# Tuning an antibody against a PilZ domain

The surface this antibody covers is a patch of beta strands with a short loop beside it, on a PilZ domain-containing protein from Nitrospirota. The strands present a mix of aromatic, aliphatic and charged side chains, while the loop is mostly polar.

The target sequence is: MEGRKHTRFAVQLPVSFSGDQLSDGGTILNVSAEGCAITSDTVVGVAVYLQLTMQLREREEPVQVDLAAVRWVSKSRFGVEFIKIRPEEGERLKKFVKVLESTT

The binder is an antibody Fv, and it starts as: VH: QVQLQESGPGLVKPSETLSLTCTVSGGSVSDSDYFWGWIRQPPGKGLEWIGSILDKKHINYNPSLKSRVTISVDTSKNQFSLKMNSMTAADTAVYYCARQKFVTIDDDPGILVFFLDYWGQGTLVTVSS VL: QSALTQPPSVSGAPGQRVAISCTGSSANIRGGKTIHWYQQLPRTAPKLLIYGNNKRPSGVPDRFSGSQSGTSASLVITGLQPEDEADYFCQSNDGNAGGLVFGTGTKVTVL

Predicted structure:
Amino acid sequence: MEGRKHTRFAVQLPVSFSGDQLSDGGTILNVSAEGCAITSDTVVGVAVYLQLTMQLREREEPVQVDLAAVRWVSKSRFGVEFIKIRPEEGERLKKFVKVLESTT
Amino acid sequence: QVQLQESGPGLVKPSETLSLTCTVSGGSVSDSDYFWGWIRQPPGKGLEWIGSILDKKHINYNPSLKSRVTISVDTSKNQFSLKMNSMTAADTAVYYCARQKFVTIDDDPGILVFFLDYWGQGTLVTVSS
Amino acid sequence: QSALTQPPSVSGAPGQRVAISCTGSSANIRGGKTIHWYQQLPRTAPKLLIYGNNKRPSGVPDRFSGSQSGTSASLVITGLQPEDEADYFCQSNDGNAGGLVFGTGTKVTVL
């Protein structure tokens, strides 16, 4: 009856996030093609919009998300939904997530 | 070229609800590159942002107005709307709809900013008995 | 909270230079780098004049320029013309992405 609606992949990857008066870094704790959870010492608010730069692989250019929305906040952790990603960046993200799927 | 046009009543009685609609032409309210905003200006005074909508899931309101404001979108009519409850004389203003663009400025790590690149002509709403 | 202060008015003769300041509290402009400007001609809607501190949309004359330093931003009009007589508003984000804060407005009078 109840099945999984989306796939989460646990990771520990560097991320930068910024808005207009806010710029900091953190660690991605899980990721999918549609969003991620981030831990950081910087407090963000629910409904805040951010640009993200995710270092998914050490030797590759970071993947940029042009618009992400903060969906929840819990202590030093927050979750974001990816809203706008350029097509090339989106394909790079999807490929990375597929690699994670193959290692489950 | 996108164009925006406000419509709705010009007179509202105290304690009643204002209902305004903005019709978009030359573009789509469902375009994920833009938010759609409402701004007001009391006669002879400054501008106040009321709220903006990307879609049903992403709506931002001015905290000082949030308790009495609802913004919605109707993609089938290519429109977005403002409802504001409990109107008072202090709510008398010209009400504008506008397109809200977001861009990343490459000054440092990219900085995400929001501004209003196209405005409707505005509609005066008077709150009076 | 979230106030952007502008002088109520400035004036200049045709051909002269005027500058309009936009000053925020530390909460509005702390770490924030970005101010946008709007021109509102009499009895008309505002129109985007400058975005991203110093970028002009297509169709805006180059006599309009903007800059930002510290907690203050400035709009400069050189070669002032009679049609520049208008109200000018600065705008920033209010600490939440998607929230907008307008300055108090400046009336420019051409003498």
């Amino acid at each position: 009856m109840e099945g999984r609606k989306h796939t989460r992949f646990a990771v520990q990857l560097p991320v930068s996030f910024s808005g207009d008066q806010l710029s900091d870094g953190g660690t991605i704790l899980n990721v999918s093609a549609e969003g991620c959870a981030i831990t950081s010492d910087t407090v963000v608010g629910v409904a805040v919009y951010l640009q993200l730069t995710m270092q998914l692989r050490e030797r590759e250019e970071p993947v940029q998300v042009d618009l992400a929305a903060v969906r929840w906040v819990s202590k030093s952790r927050f979750g974001v939904e990816f809203i706008k990603i350029r097509p090339e960046e989106g394909e790079r993200l999807k490929k990375f997530v597929k690699v994670l799927e193959s290692t489950t | 070229q996108v164009q925006l046009q406000e419509s709705g009543p010009g007179l509202v009685k105290p304690s009643e609800t204002l209902s305004l609609t903005c019709t978009v032409s030359g573009g789509s309210v469902s375009d994920s590159d833009y938010f759609w905003g409402w701004i007001r200006q009391p006669p002879g005074k400054g501008l106040e942002w009321i709220g903006s909508i990307l879609d049903k899931k992403h709506i931002n309101y001015n905290p000082s107005l949030k308790s009495r404001v609802t913004i919605s979108v109707d993609t089938s009519k290519n429109q977005f709307s403002l409802k504001m409850n409990s109107m008072t004389a202090a709510d008398t203003a010209v009400y504008y709809c506008a397109r809200q663009k977001f861009v990343t400025i490459d000054d440092d790590p990219g900085i995400l900013v929001f501004f209003l690149d196209y405005w409707g002509q505005g509609t005066l709403v008077t709150v009076s008995s | 909270q979230s106030a952007l202060t502008q002088p109520p008015s400035v004036s200049g003769a045709p051909g002269q230079r005027v500058a309009i300041s936009c000053t925020g509290s530390s909460a509005n402009i702390r770490g924030g780098k970005t101010i946008h400007w709007y021109q509102q001609l009499p009895r008309t809607a505002p129109k985007l004049l400058i975005y991203g501190n110093n970028k002009r949309p297509s169709g805006v004359p180059d006599r309009f320029s903007g800059s930002q330093s510290g907690t203050s931003a400035s709009l400069v009009i050189t070669g002032l013309q009679p049609e520049d007589e208008a109200d000018y508003f600065c705008q920033s984000n209010d600490g939440n992405a998607g929230g907008l804060v307008f300055g108090t407005g400046t009336k420019v009078t051409v003498l």

Binder residues are marked HC for heavy chain or LC for light chain, and numbering runs sequentially along each chain. All structures and binding effects here come from computation, not from measurement. Each round mutates the reference, meaning the best design so far.

Round 1. True or false: F to L at HC position 102, with K to R at LC position 33, is predicted to cost some binding. Result: true, predicted binding drops, and the reference stays. In CDR-H3, the leucine rests against target L67 as the phenylalanine does, and in CDR-L1 either basic residue only grazes target D20. Elsewhere, LC T34 gains a hydrogen bond to target D20, but HC N60, HC G110 and LC N93 lose contacts with target Y49, S18 and D20, respectively. Neither mutation can be blamed alone.

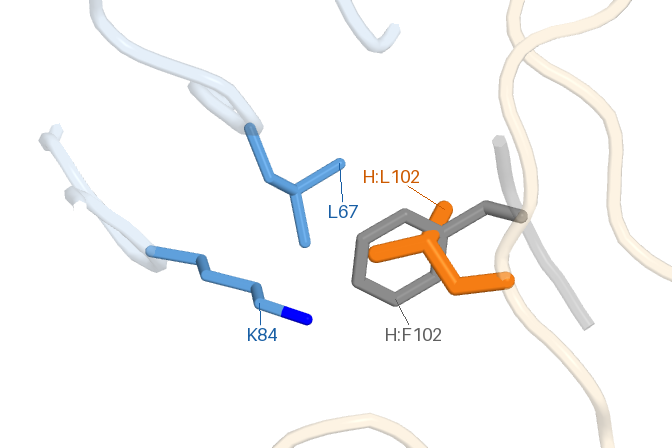
F to L at HC position 102 near target L67 and K84, with the old side chain gray, the new one orange and target residues blue. In every panel, a dashed line is a polar contact in that particular model; only those that persist from model to model count as bonds in the text.

Round 2. Does L to V at HC position 54 weaken or strengthen modelled binding? Result: it weakens it, so the leucine stays. This CDR-H2 residue only brushes target I83, and the shorter valine makes no consistent contact. The leucine's extra reach may matter, or it may support its own loop.

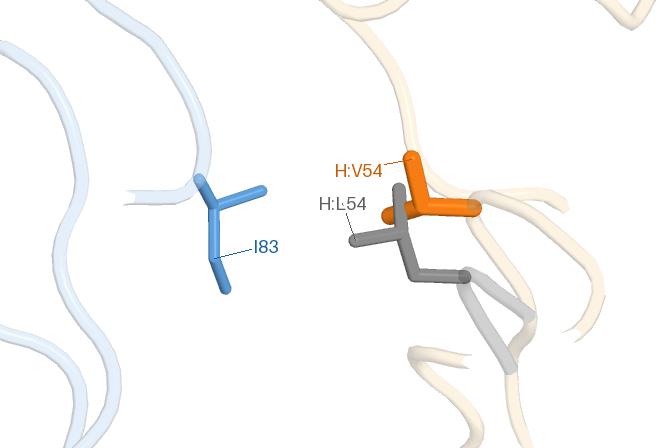
L to V at HC position 54, with target I83.

Round 3. Good or bad for predicted binding: N to I at HC position 60? Result: neither, and the reference is unchanged. Both side chains lie against target Y49 from CDR-H2, suggesting that this contact accepts a polar or a greasy partner. HC K57 also ends up near the similarly charged target K5, with no evident net penalty.

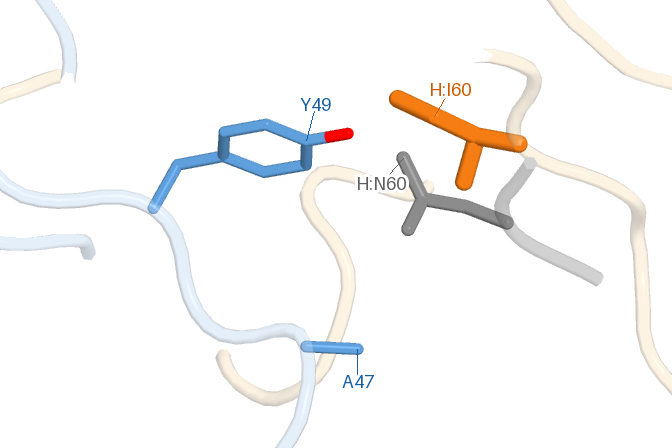
N to I at HC position 60, with target A47 and Y49.

Round 4. Is the variant with L to W at HC position 112 predicted to be the better binder? Result: no, it is predicted to be far worse and is dropped. This CDR-H3 leucine nestles against target Y49, L50 and L67, while its backbone hydrogen-bonds to that of target D20. The tryptophan variant cannot be placed reliably, so its contacts are unknown. The large double ring may simply not fit.

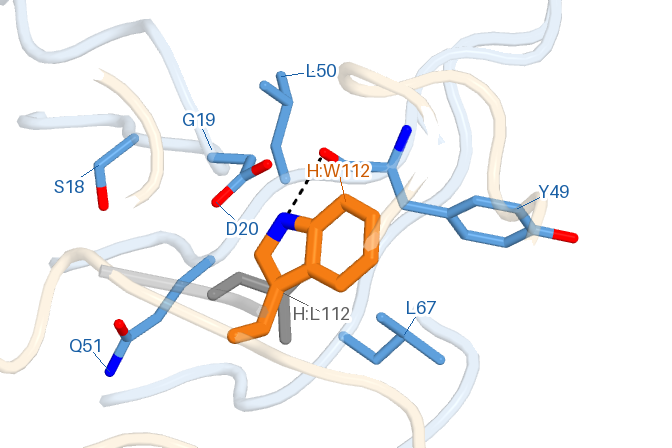
L to W at HC position 112, with target residues including D20, Y49, L50 and L67.

Round 5. Pick the word for expected binding after F to K at HC position 35: stronger or weaker? Result: much weaker, and the reference stands. The CDR-H1 phenylalanine presses on target Y49 and L67, whereas the lysine variant yields no trustworthy binding geometry. A likely reason is the cost of putting a charge where a ring covers a hydrophobic surface.

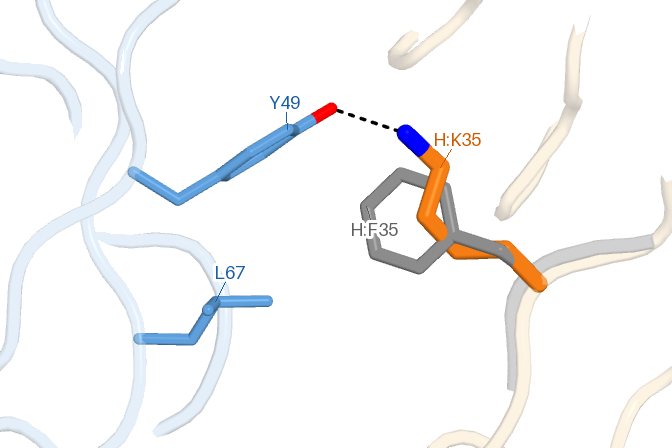
F to K at HC position 35, with target Y49 and L67.

Round 6. How does T to K at HC position 104 classify in the predictions: affinity-enhancing, affinity-reducing or neutral? Result: neutral, so it is not adopted. Either CDR-H3 residue leans on target Q51. HC L112 gains contact with that glutamine too, while HC G110 loses its backbone hydrogen bond to target S18. This polar spot seems to have room for a long, charged side chain.

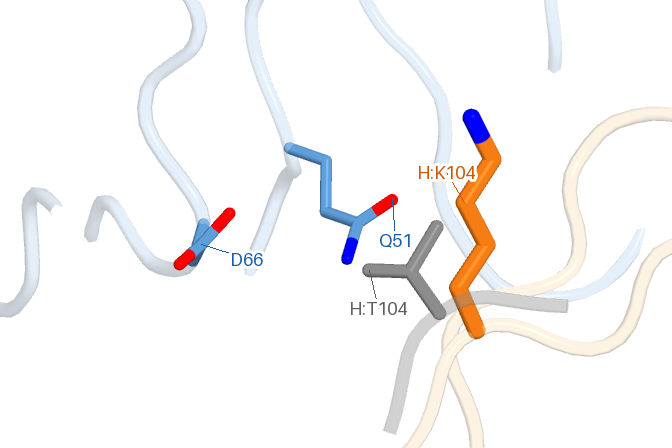
T to K at HC position 104, with target Q51 and D66.

Round 7. True or false: L to N at HC position 112, with A to I at LC position 97, is expected to cost binding. Result: true, the predicted loss is large, and both are discarded. In the reference, both residues touch target Y49, and the leucine also meets target L50 and L67. The variant has no dependable modelled position. Polar asparagine plausibly suits that patch poorly, though the bulkier isoleucine in CDR-L3 could contribute.

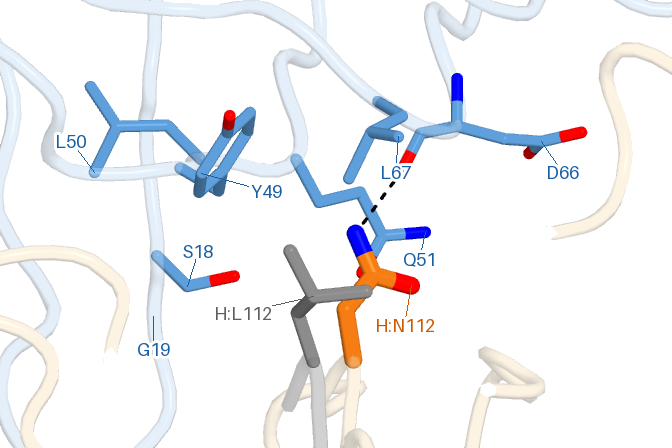
L to N at HC position 112, with target residues including Y49, L50 and L67.

Round 8. Do T to S at LC position 34 and N to R at LC position 93 together weaken or strengthen computed binding? Result: they strengthen it, and this variant becomes the reference. In CDR-L1, the threonine has no stable target contact, but the serine hydrogen-bonds to target D20 through both backbone and side chain. In CDR-L3, the arginine keeps the contact with target D20 and trades a hydrogen bond to target Q21 for one to the backbone of target Y49. LC N96 adds hydrogen bonds to the backbones of target D20 and Q21, and HC F114 reaches target L67. A richer polar network around the target loop probably helps, though this round cannot separate the two mutations.

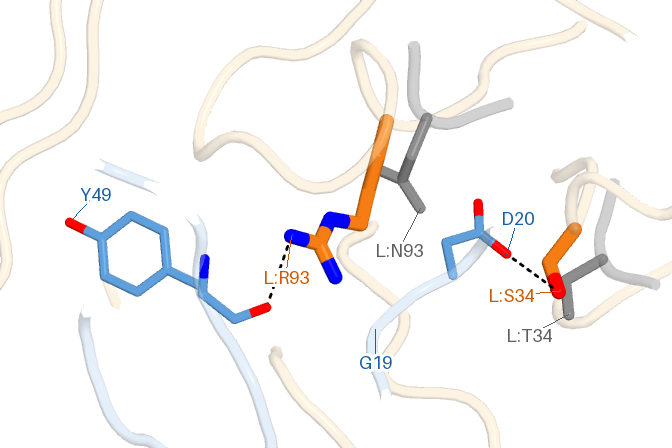
N to R at LC position 93 and T to S at LC position 34, with target G19, D20 and Y49.

Round 9. Good or bad for modelled binding: L to S at HC position 112, with S to T at LC position 34? Result: very bad, so neither is kept. In the current reference, the leucine sits against target G19, Y49 and L50 and shares a backbone hydrogen bond with that glycine. Serine merely skims the surface. The LC threonine keeps only the backbone bond to target D20, and LC R93 and LC N96 lose their bonds to target Y49 and Q21, respectively. Lost hydrophobic packing is a likely cause, but the mutations come as a pair.

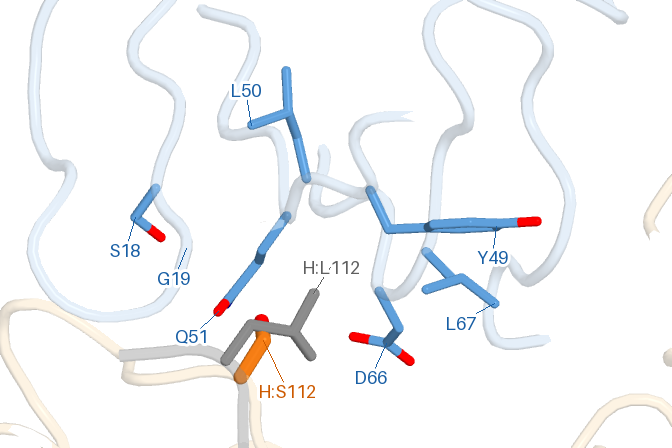
L to S at HC position 112, with target residues including G19, Y49 and L50.

Round 10. Is the variant with S to D at HC position 32 predicted to bind better? Result: no, it is predicted to be comparable, and the serine stays. A hydrogen bond from CDR-H1 to target K84 becomes a salt bridge. HC D33 already pairs with that lysine, so another acid may add too little to outweigh the cost of shedding water.

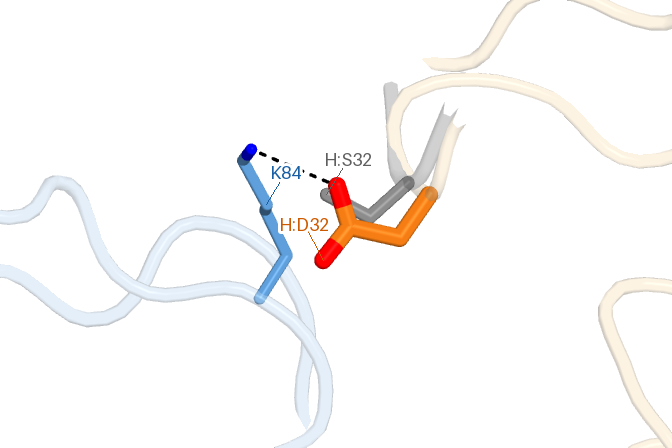
S to D at HC position 32, with target K84.

Round 11. Pick the word for predicted binding after I to R at HC position 111: stronger or weaker? Result: stronger, and the arginine joins the reference. The CDR-H3 isoleucine rests on target D20, whereas arginine makes only glancing contact with target G19 and D20. LC K33 gains a hydrogen bond to the backbone of target D20, and LC N96 loses its bond to target Q21. These contacts do not clearly explain the gain, although a positive charge near the acidic loop may help.

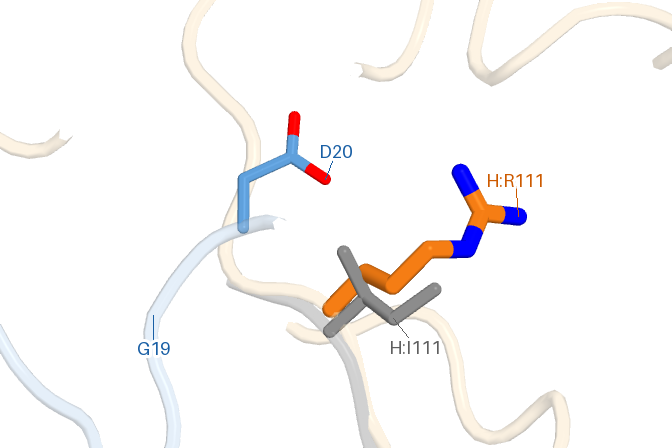
I to R at HC position 111, with target G19 and D20.

Round 12. Is F to Y at both HC positions 35 and 114 computed to be affinity-enhancing, affinity-reducing or neutral? Result: strongly affinity-reducing in the prediction, so both phenylalanines stay. The rings, in CDR-H1 and CDR-H3, still meet target Y49 but both lose target L67. Nearby contacts shuffle: HC F102 swaps target K84 for Y49, HC R111 settles against the target loop, and HC N60 and LC K33 lose interactions. An added hydroxyl may be hard to accommodate in this hydrophobic cluster, at either position or both.

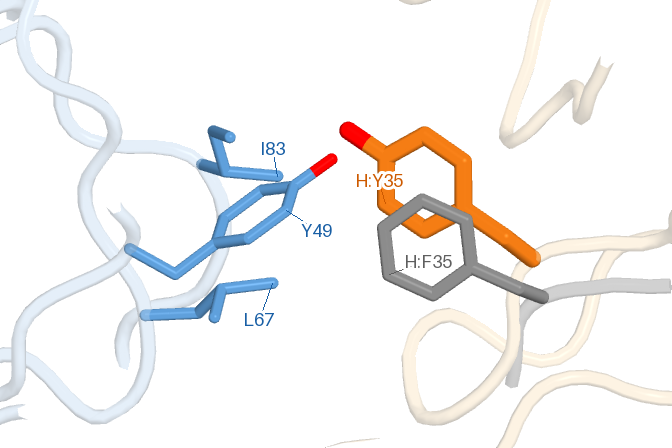
F to Y at HC position 35, with target Y49, L67 and I83.

Round 13. True or false: S to D at HC position 32, now alongside HC R111, is predicted to cost binding. Result: false, predicted binding holds about level, and the reference stays. Aspartate again replaces the hydrogen bond to target K84 with a salt bridge, this time also lying against the lysine. LC R30 gains a backbone hydrogen bond to target Q21. Extra contacts evidently need not make a better design.

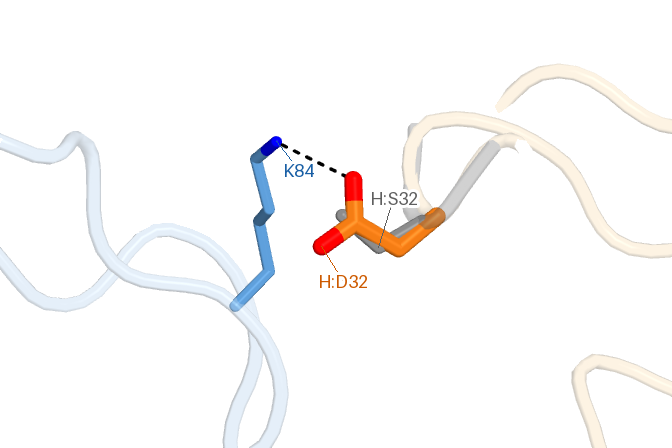
S to D at HC position 32, shown beside target K84.

Round 14. Does S to T at LC position 34, on its own, weaken or strengthen expected binding? Result: neither, it is steady, and the serine is retained. Both residues bond to target D20 through backbone and side chain. HC R111 gains a salt bridge and a hydrogen bond with that aspartate, LC K33 loses its bond there, and LC N96 regains its bond to target Q21. Although the background differs, this tolerance points to LC R93 for the gain in round 8 and to HC S112 for the loss in round 9.

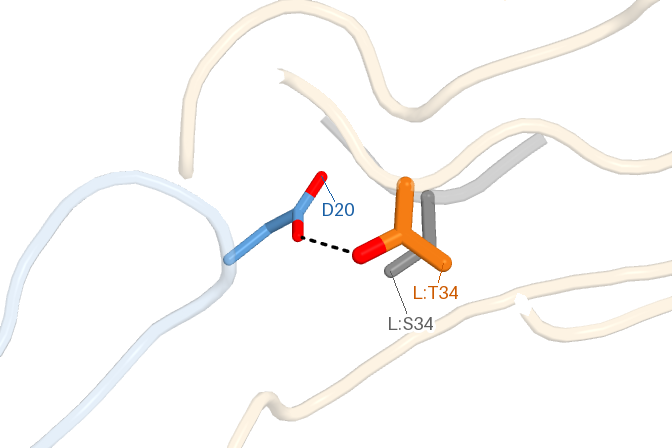
S to T at LC position 34, with target D20.

The best design is the reference from round 11, predicted to bind far better than the start. It carries T to S at LC position 34, N to R at LC position 93 and I to R at HC position 111.

Its sequence is: VH: QVQLQESGPGLVKPSETLSLTCTVSGGSVSDSDYFWGWIRQPPGKGLEWIGSILDKKHINYNPSLKSRVTISVDTSKNQFSLKMNSMTAADTAVYYCARQKFVTIDDDPGRLVFFLDYWGQGTLVTVSS VL: QSALTQPPSVSGAPGQRVAISCTGSSANIRGGKSIHWYQQLPRTAPKLLIYGNNKRPSGVPDRFSGSQSGTSASLVITGLQPEDEADYFCQSRDGNAGGLVFGTGTKVTVL

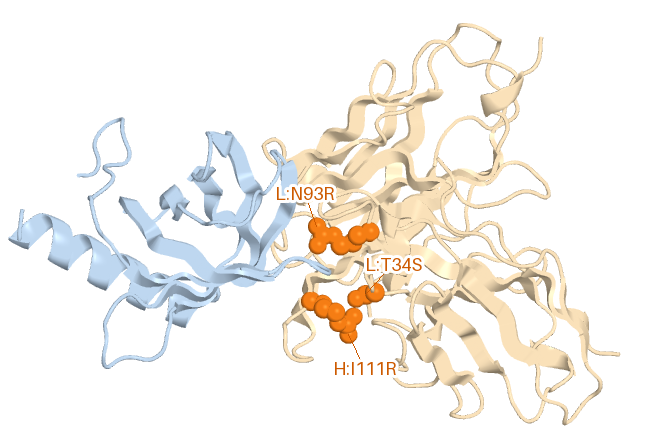
The final complex, with the target pale blue, the binder pale orange and side chains that differ from the start as orange spheres.

What does this target want? The predictions favor hydrophobic cover for target Y49, L50 and L67, supplied by leucine at HC 112 and phenylalanines at HC 35, 102 and 114. Polar contacts surround it: HC S32 and D33 engage target K84, HC H58 bonds to target R71 and E81, and LC K33, S34 and N96 hydrogen-bond to target D20. Designs with arginine at LC 93 and HC 111, near that acidic residue, are favored, though neither arginine holds a firm contact in the final model.

There is some freedom at HC 32, 60 and 104 and at LC 34, where the alternatives tried leave predicted binding about level. The predictions argue against shortening HC L54, putting a bulky or polar residue at HC 112, placing lysine at HC 35, or turning HC F35 and F114 into tyrosines together.